The target was the HLGFF motif protein from Kingella: MHYFSIADADGRHLGFLVMDAGENESGGQFALSIAEDAQEFPAALLKLAQNQDALFWQATPRGVNLNDGDGRLIGSIFEETLTLAGQRYLLQDLTGSL

The starting binder was a nanobody (VHH): EVQLQASGGGLVQPGGSLRLSCAASGITSDPIVVSWYRQAPGKQREVVATILNPGITMYQDSVEGRFTISRDMAKNTVYLQMNSLKPEDTAVYFCNALILEGRFRFYWGQGTQVTVSS

Predicted complex (target, then binder):
């Protein structure tokens, strides 16, 4: 299980990204736990956070792809940047801080 | 079937304390993320405190230092200790849990009313 905090460009905490590391750790499911109190939170990101459908991640040579339940690419992770629903966010890996 | 039971609300004077409980039942794995939300009349629901399964906690700025989120793994219960309560803390408080049971699912408890008034 991998845990990340999500922040906006100003460093304000928006929520968490949780990734289930499958047996080979090259792909699995993910979920968003997003605070609804963000003043300018994008509606598309709230919709993903409220979505009960499975969401998937897959490692690639260029980073991590994020897909919806239909297999459509909805975002990516490269280094400390999350791109999701056309917006960029800062990620901090919390798993190593345990 | 997973169920969350939030309890411990009540009427308290400013400067007082309350301890909220969120008890989980029907689970087959430990909750991955547990959060307390609150909703005041006419306002949007907001996250107050979060605890991750590894024990990492995060708080809304307005409650940090006054509220403490904790977990009793043996009882499958998450607590919110609320100290130095203010009238601004008056709201319905909800717990929310992220659980992996075949897939990630969010569960909501029913609200518990907290009223801070003289």
């Amino acid at each position: 299980m991998h845990y990340f905090s999500i922040a906006d460009a100003d460093g304000r905490h928006l929520g968490f990204l949780v990734m289930d590391a499958g047996e080979n750790e090259s792909g699995g499911q993910f979920a968003l736990s997003i605070a609804e109190d963000a003043q300018e939170f994008p509606a598309a990101l709230l919709k993903l956070a409220q979505n009960q459908d499975a969401l998937f991640w897959q490692a690639t040579p260029r980073g991590v792809n994020l897909n919806d339940g239909d297999g459509r690419l909805i975002g990516s992770i490269f280094e400390e940047t999350l791109t999701l629903a056309g917006q960029r966010y800062l990620l901090q890996d919390l798993t190593g801080s345990l | 079937e997973v169920q969350l039971q939030a309890s411990g609300g009540g009427l308290v004077q400013p400067g007082g304390s309350l301890r909220l409980s969120c008890a989980a039942s029907g689970i087959t794995s430990d909750p991955i993320v547990v959060s307390w939300y609150r909703q005041a009349p006419g306002k949007q629901r907001e996250v107050v405190a979060t605890i991750l399964n590894p024990g990492i906690t995060m708080y809304q700025d307005s409650v940090e230092g006054r509220f403490t989120i904790s977990r009793d793994m043996a009882k499958n219960t998450v607590y919110l200790q609320m100290n130095s309560l203010k009238p601004e803390d008056t709201a319905v408080y909800f717990c929310n849990a992220l659980i992996l049971e075949g897939r990630f699912r969010f569960y909501w408890g029913q609200g518990t009313q907290v009223t801070v008034s003289s």

The site centred on target strands carrying the hydrophobic residues Y3, F16, V18 and A31, alongside polar D20, Q29 and S33. Target loops contributed M1, H13, I34 to E40, Q52 to A54, L94 and L98. Residues are numbered sequentially along each chain, not by an antibody scheme. All structures and changes in binding described here were predicted by computation, not observed experimentally.

Trial 1 introduced L52→W + I56→D + F106→Y into the starting design, the initial baseline. In CDR2, L52 had rested on target Y3 and F16, and I56 on target L94 and L98; F106 in CDR3 had touched target S33. The variant ranked far worse and could not be placed reliably on the target. Added bulk at 52 or a charge beside two leucines may have been responsible.

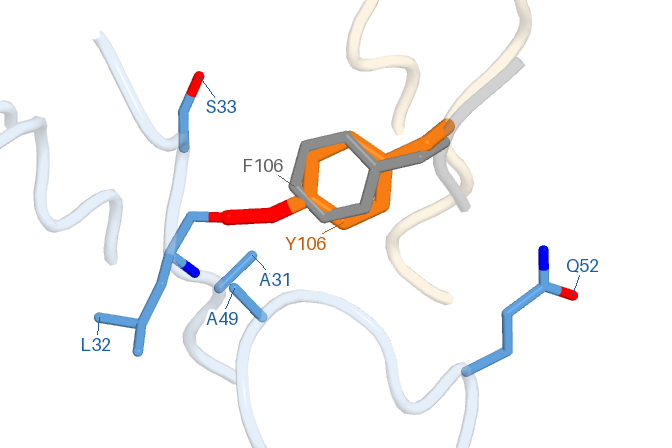
Binder F106→Y, with the old side chain in gray, the new one in orange, and target A31, L32, S33, A49 and Q52 in blue. The close-ups each come from a single predicted structure, whose polar contacts are dashed; the discussion ignores those that don't recur across predictions.

Trial 2, L52→G + L98→F, altered the leucines lying against target Y3 and F16 and against target V18 and A31, respectively. It ranked far worse, with no dependable pose. Emptying one hydrophobic contact while crowding another plausibly spoiled the fit.

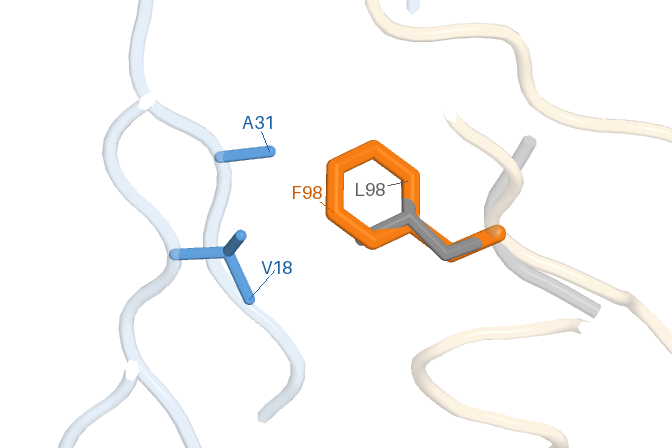
Binder L98→F beside target V18 and A31.

Trial 3 combined I32→V + P54→N + F106→H. I32 in CDR1 had contacted target M1 and Y3, P54 target Y3 and L98, and F106 target S33. This design ranked better and became the baseline. V32 kept the M1 contact, while binder N54, H106 and framework Y37 formed hydrogen bonds to the target backbone at L94, L32 and I34, respectively. Pairing exposed backbone groups with polar side chains probably helped, although no mutation was isolated.

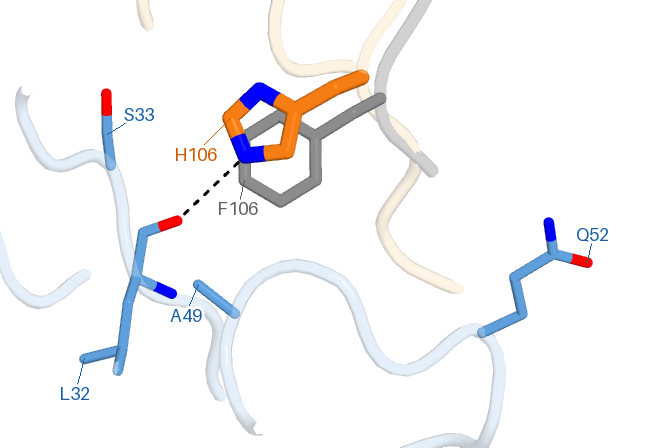
Binder F106→H among target L32, S33, A49 and Q52.

In trial 4, V33→A + L52→I changed a CDR1 valine touching target S33 and the leucine on target Y3 and F16. The result ranked far worse. A33 contacted target F16, I52 retained only target Y3, and binder Y37 traded its backbone bond for one to target S33. A smaller residue beside a β-branched one may have disturbed the packing over the strands.

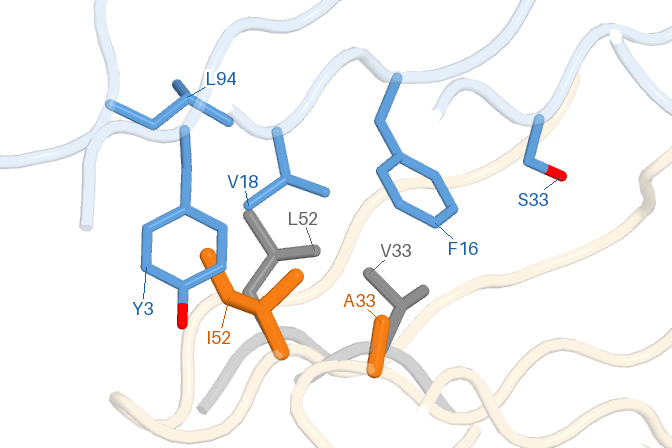
Binder L52→I + V33→A with target Y3, F16, V18, S33 and L94.

Trial 5 made N53→G + L100→K, where N53 had only grazed target Y3 and L100 had lain against target D20. The pair ranked better and was carried forward. The G53 backbone hydrogen-bonded to target Y3, and K100 formed a salt bridge with D20 while touching target Q29. Lysine likely suited the acidic neighbour better than leucine had, and glycine may have let CDR2 settle closer.

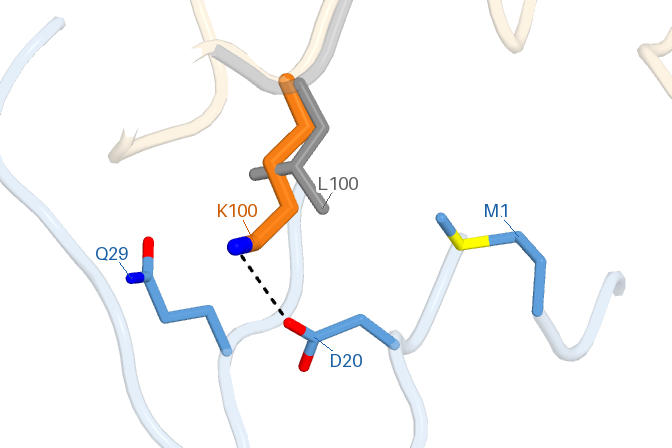
Binder L100→K near target M1, D20 and Q29.

Trial 6, T50→A + I56→V, shortened two CDR2 residues, the first on target F16 and the second on target L94 and S97. Ranking better, it became the baseline. A50 stayed on F16, while V56 made little contact. Binder V33 now reached target F16, and binder Y37 lay against target I34 and bonded to the backbone of target S33. Smaller side chains may have allowed these neighbours to seat more closely.

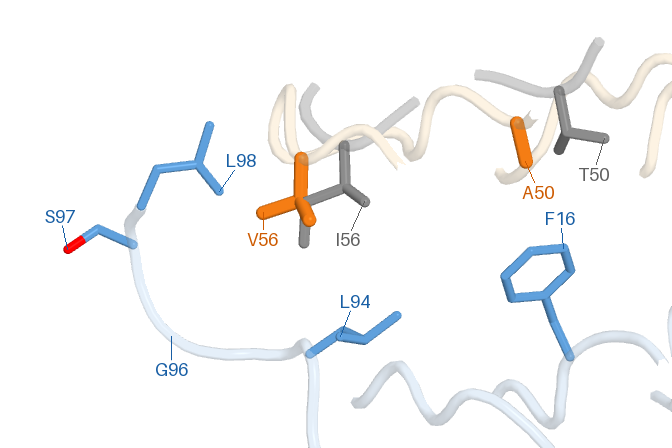
Binder I56→V + T50→A with target F16, L94, S97 and L98.

Trial 7 introduced V32→D + N96→G. V32 had touched target M1, Y3 and V18, and N96 had hydrogen-bonded to target S33. The ranking was essentially unchanged, and the baseline stood. D32 bonded to target Y3 and G96 made no lasting contact, but binder H106 gained a bond to target S33, possibly compensating.

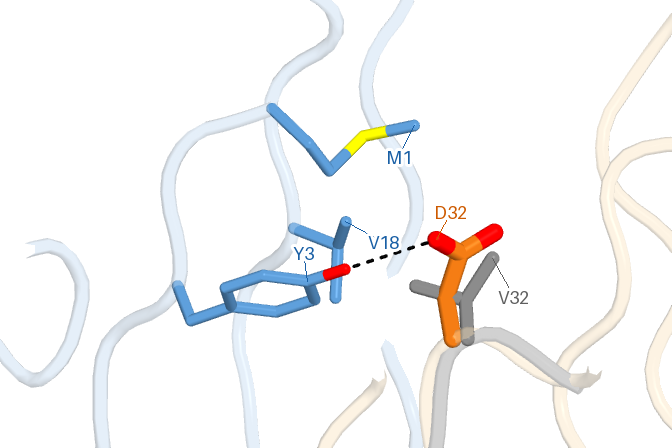
Binder V32→D beside target M1, Y3 and V18.

In trial 8, G53→L + R105→M replaced a glycine skimming target Y3 and an arginine hydrogen-bonded to target Q52. The variant ranked worse. L53 added no substantial contact, and M105 touched Q52 without bonding. Losing either the hydrogen bond or glycine's backbone freedom could explain the decline.

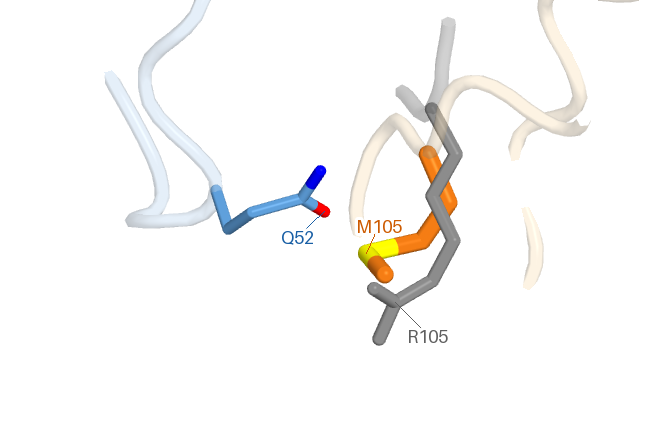
Binder R105→M next to target Q52.

Trial 9 combined S35→N + A50→L + F104→L. S35 had been marginal to the interface, A50 had touched target F16, and F104 had spanned target M1, V18, D20, Q29, F30 and A31. This combination ranked far worse. N35 remained marginal, L50 extended to target A35, and L104 retained only target Q29 to A31. Loss of the ring's reach and crowding at 50 were both plausible causes.

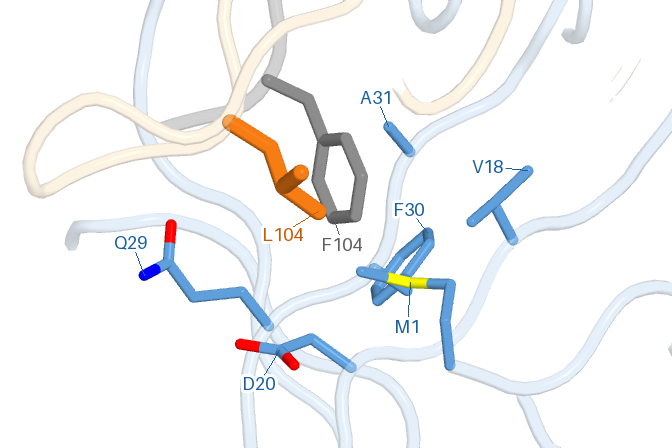
Binder F104→L among target M1, V18, D20, Q29, F30 and A31.

Trial 10, G53→W + F104→G + R105→I, changed the glycine near target Y3, the broadly contacting phenylalanine and the arginine bonded to target Q52. It ranked far worse. The nanobody adopted a different pose, with W53 on target A31 to S33 and residues 104 and 105 largely disengaged, suggesting that CDR3 had lost its anchor.

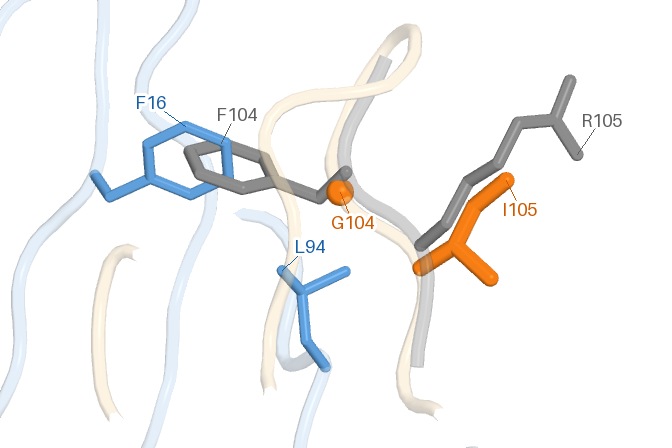
Binder F104→G + R105→I with target F16 and L94, the baseline overlaid on the variant's pose.

Trial 11 made V33→M + F104→R, at the valine on target F16 and the ring reaching target V18 and A31. The design ranked far worse, and no reliable complex emerged. A charge in the largely hydrophobic space around 104 was a likely cause, though the longer methionine may also have interfered.

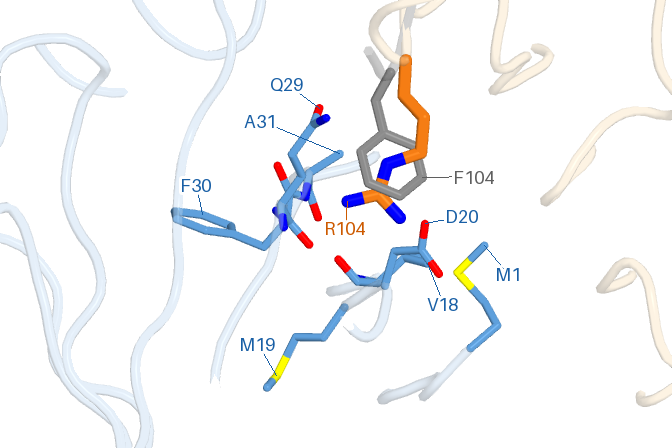
Binder F104→R overlaid on the baseline pose, with target M1, V18, D20 and Q29 to A31.

Trial 12 introduced N54→I + F104→L. N54 had touched target Y3 and bonded to the backbone of target L94 and T95, while F104 had covered the patch around target V18. The pair ranked far worse. I54 touched Y3 and L94 without those bonds, and L104 again lost target M1, V18 and D20. Hydrophobicity alone appeared insufficient at 104.

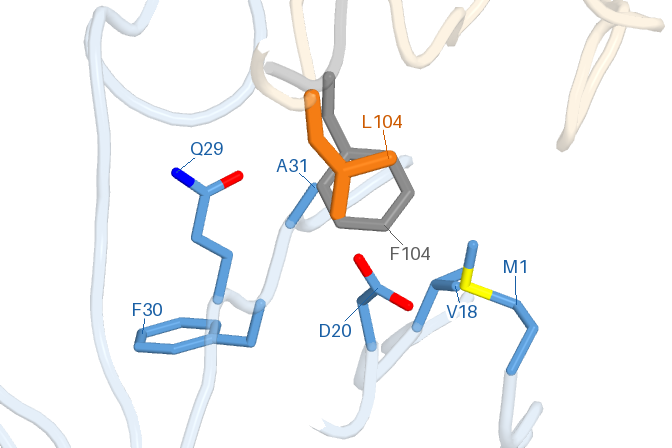
Binder F104→L with target M1, V18, D20 and Q29 to A31.

In trial 13, K100→Y + G102→L replaced the lysine paired with target D20 and a glycine whose backbone bonded to target Q29. This variant ranked worse. L102 preserved that bond, and Y100 hydrogen-bonded to D20 while touching target M1 and Q29. A neutral bond may have substituted poorly for the salt bridge, or leucine may have strained the loop.

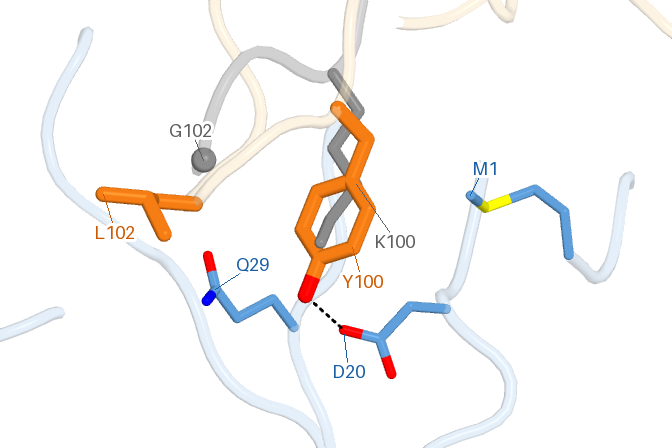
Binder K100→Y + G102→L near target M1, D20 and Q29.

Trial 14 combined L52→V + R103→L + H106→S. L52 had contacted target Y3, F16 and L94, R103 had formed a salt bridge with target D53, and H106 had bonded to the backbone of target L32 and A49. The design ranked level with the baseline and was not kept. V52 retained Y3 and L94, L103 touched target A54, and S106 had no stable partner. The lost interactions were apparently dispensable or offset; the contacts did not explain why.

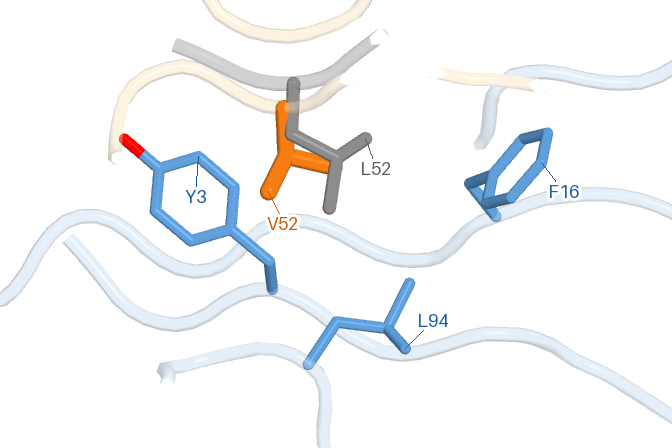
Binder L52→V beside target Y3, F16 and L94.

Trial 15, R103→F + F104→G, altered the partner of target D53 and the ring over target V18 and A31, effectively moving phenylalanine back one position. It ranked far worse. The pose shifted, leaving F103 on target Q92 and G104 almost free of contact. An adjacent ring seemingly could not stand in for one at 104.

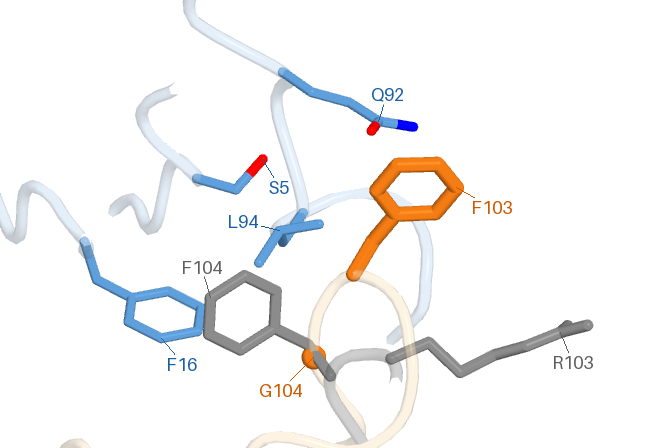
Binder F104→G + R103→F with target S5, F16, Q92 and L94, the baseline overlaid on the variant's pose.

Trial 16 made A50→T + G53→L + V56→I. A50 had sat on target F16, while G53 had brushed target Y3, and V56 target L94 and L98. The result ranked worse. T50 kept F16, I56 contacted L94 and L53 added little, but binder V33 left target F16 and binder Y37 lost its bond to the backbone of target S33. This reversed gains from trial 6, consistent with a preference for small residues here.

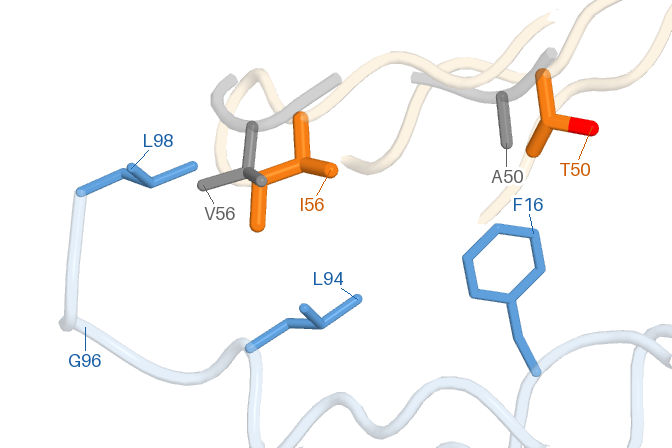
Binder V56→I + A50→T with target F16, L94, G96 and L98.

In trial 17, Y59→F + R103→Y changed a tyrosine scarcely reaching target H13 and the arginine paired with target D53. The ranking hardly moved, so the baseline remained. F59 stayed peripheral, and Y103 lay against target Q29 and A54, perhaps making up for the salt bridge.

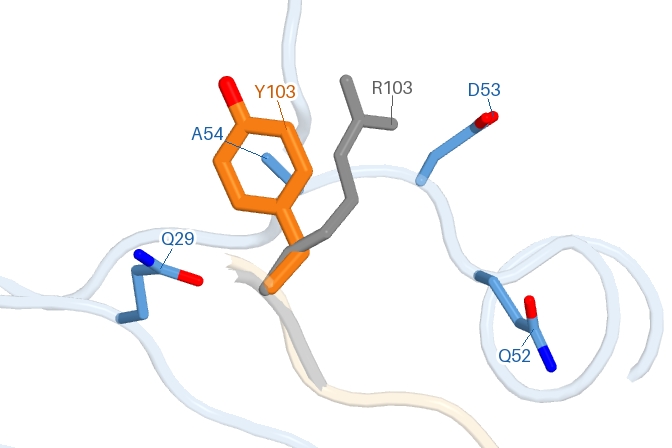
Binder R103→Y among target Q29, Q52, D53 and A54.

Trial 18 introduced L52→W + R103→H, at the leucine on target Y3, F16 and L94 and the partner of target D53. The variant ranked far worse. W52 additionally reached target V18 and H103 bonded to the backbone of target Q52, but binder V33 lost target F16 and binder N54 lost its bond to target L94. Since 103 had tolerated other replacements, displacement of neighbours by tryptophan was the likelier cause.

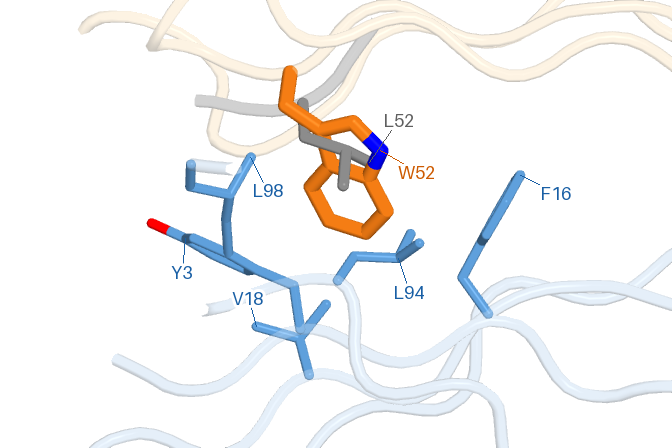
Binder L52→W with target Y3, F16, V18, L94 and L98.

The best design was the baseline established in trial 6, which ranked far better than the start and had a confidently predicted interface. It carried I32→V + T50→A + N53→G + P54→N + I56→V + L100→K + F106→H: EVQLQASGGGLVQPGGSLRLSCAASGITSDPVVVSWYRQAPGKQREVVAAILGNGVTMYQDSVEGRFTISRDMAKNTVYLQMNSLKPEDTAVYFCNALIKEGRFRHYWGQGTQVTVSS

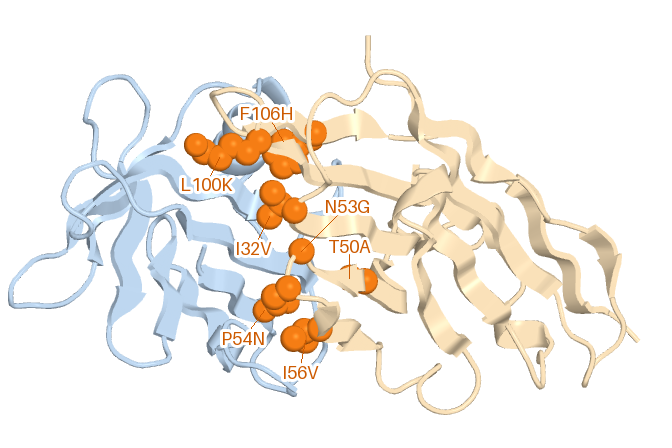
The final complex, with the target in pale blue, the binder in pale orange and side chains differing from the start as orange spheres.

Overall, the predictions favored a binder with phenylalanine at 104, spanning target M1, V18, D20 and Q29 to A31. Every variant lacking it ranked far worse, although each also carried other mutations. They favored modest aliphatic side chains at binder 33, 50, 52 and 98 over target Y3, F16, V18 and A31, together with glycine at 53 and valine at 56. Around this core, the preferred polar contacts were binder K100 with target D20, and binder N54 and Y37 with the target backbone. Binder positions 32, 59, 96, 103 and 106 appeared more permissive. The predictions argued against shrinking or charging 104, placing tryptophan or glycine at 52, enlarging 50 or 53, and giving up the salt bridge to target D20.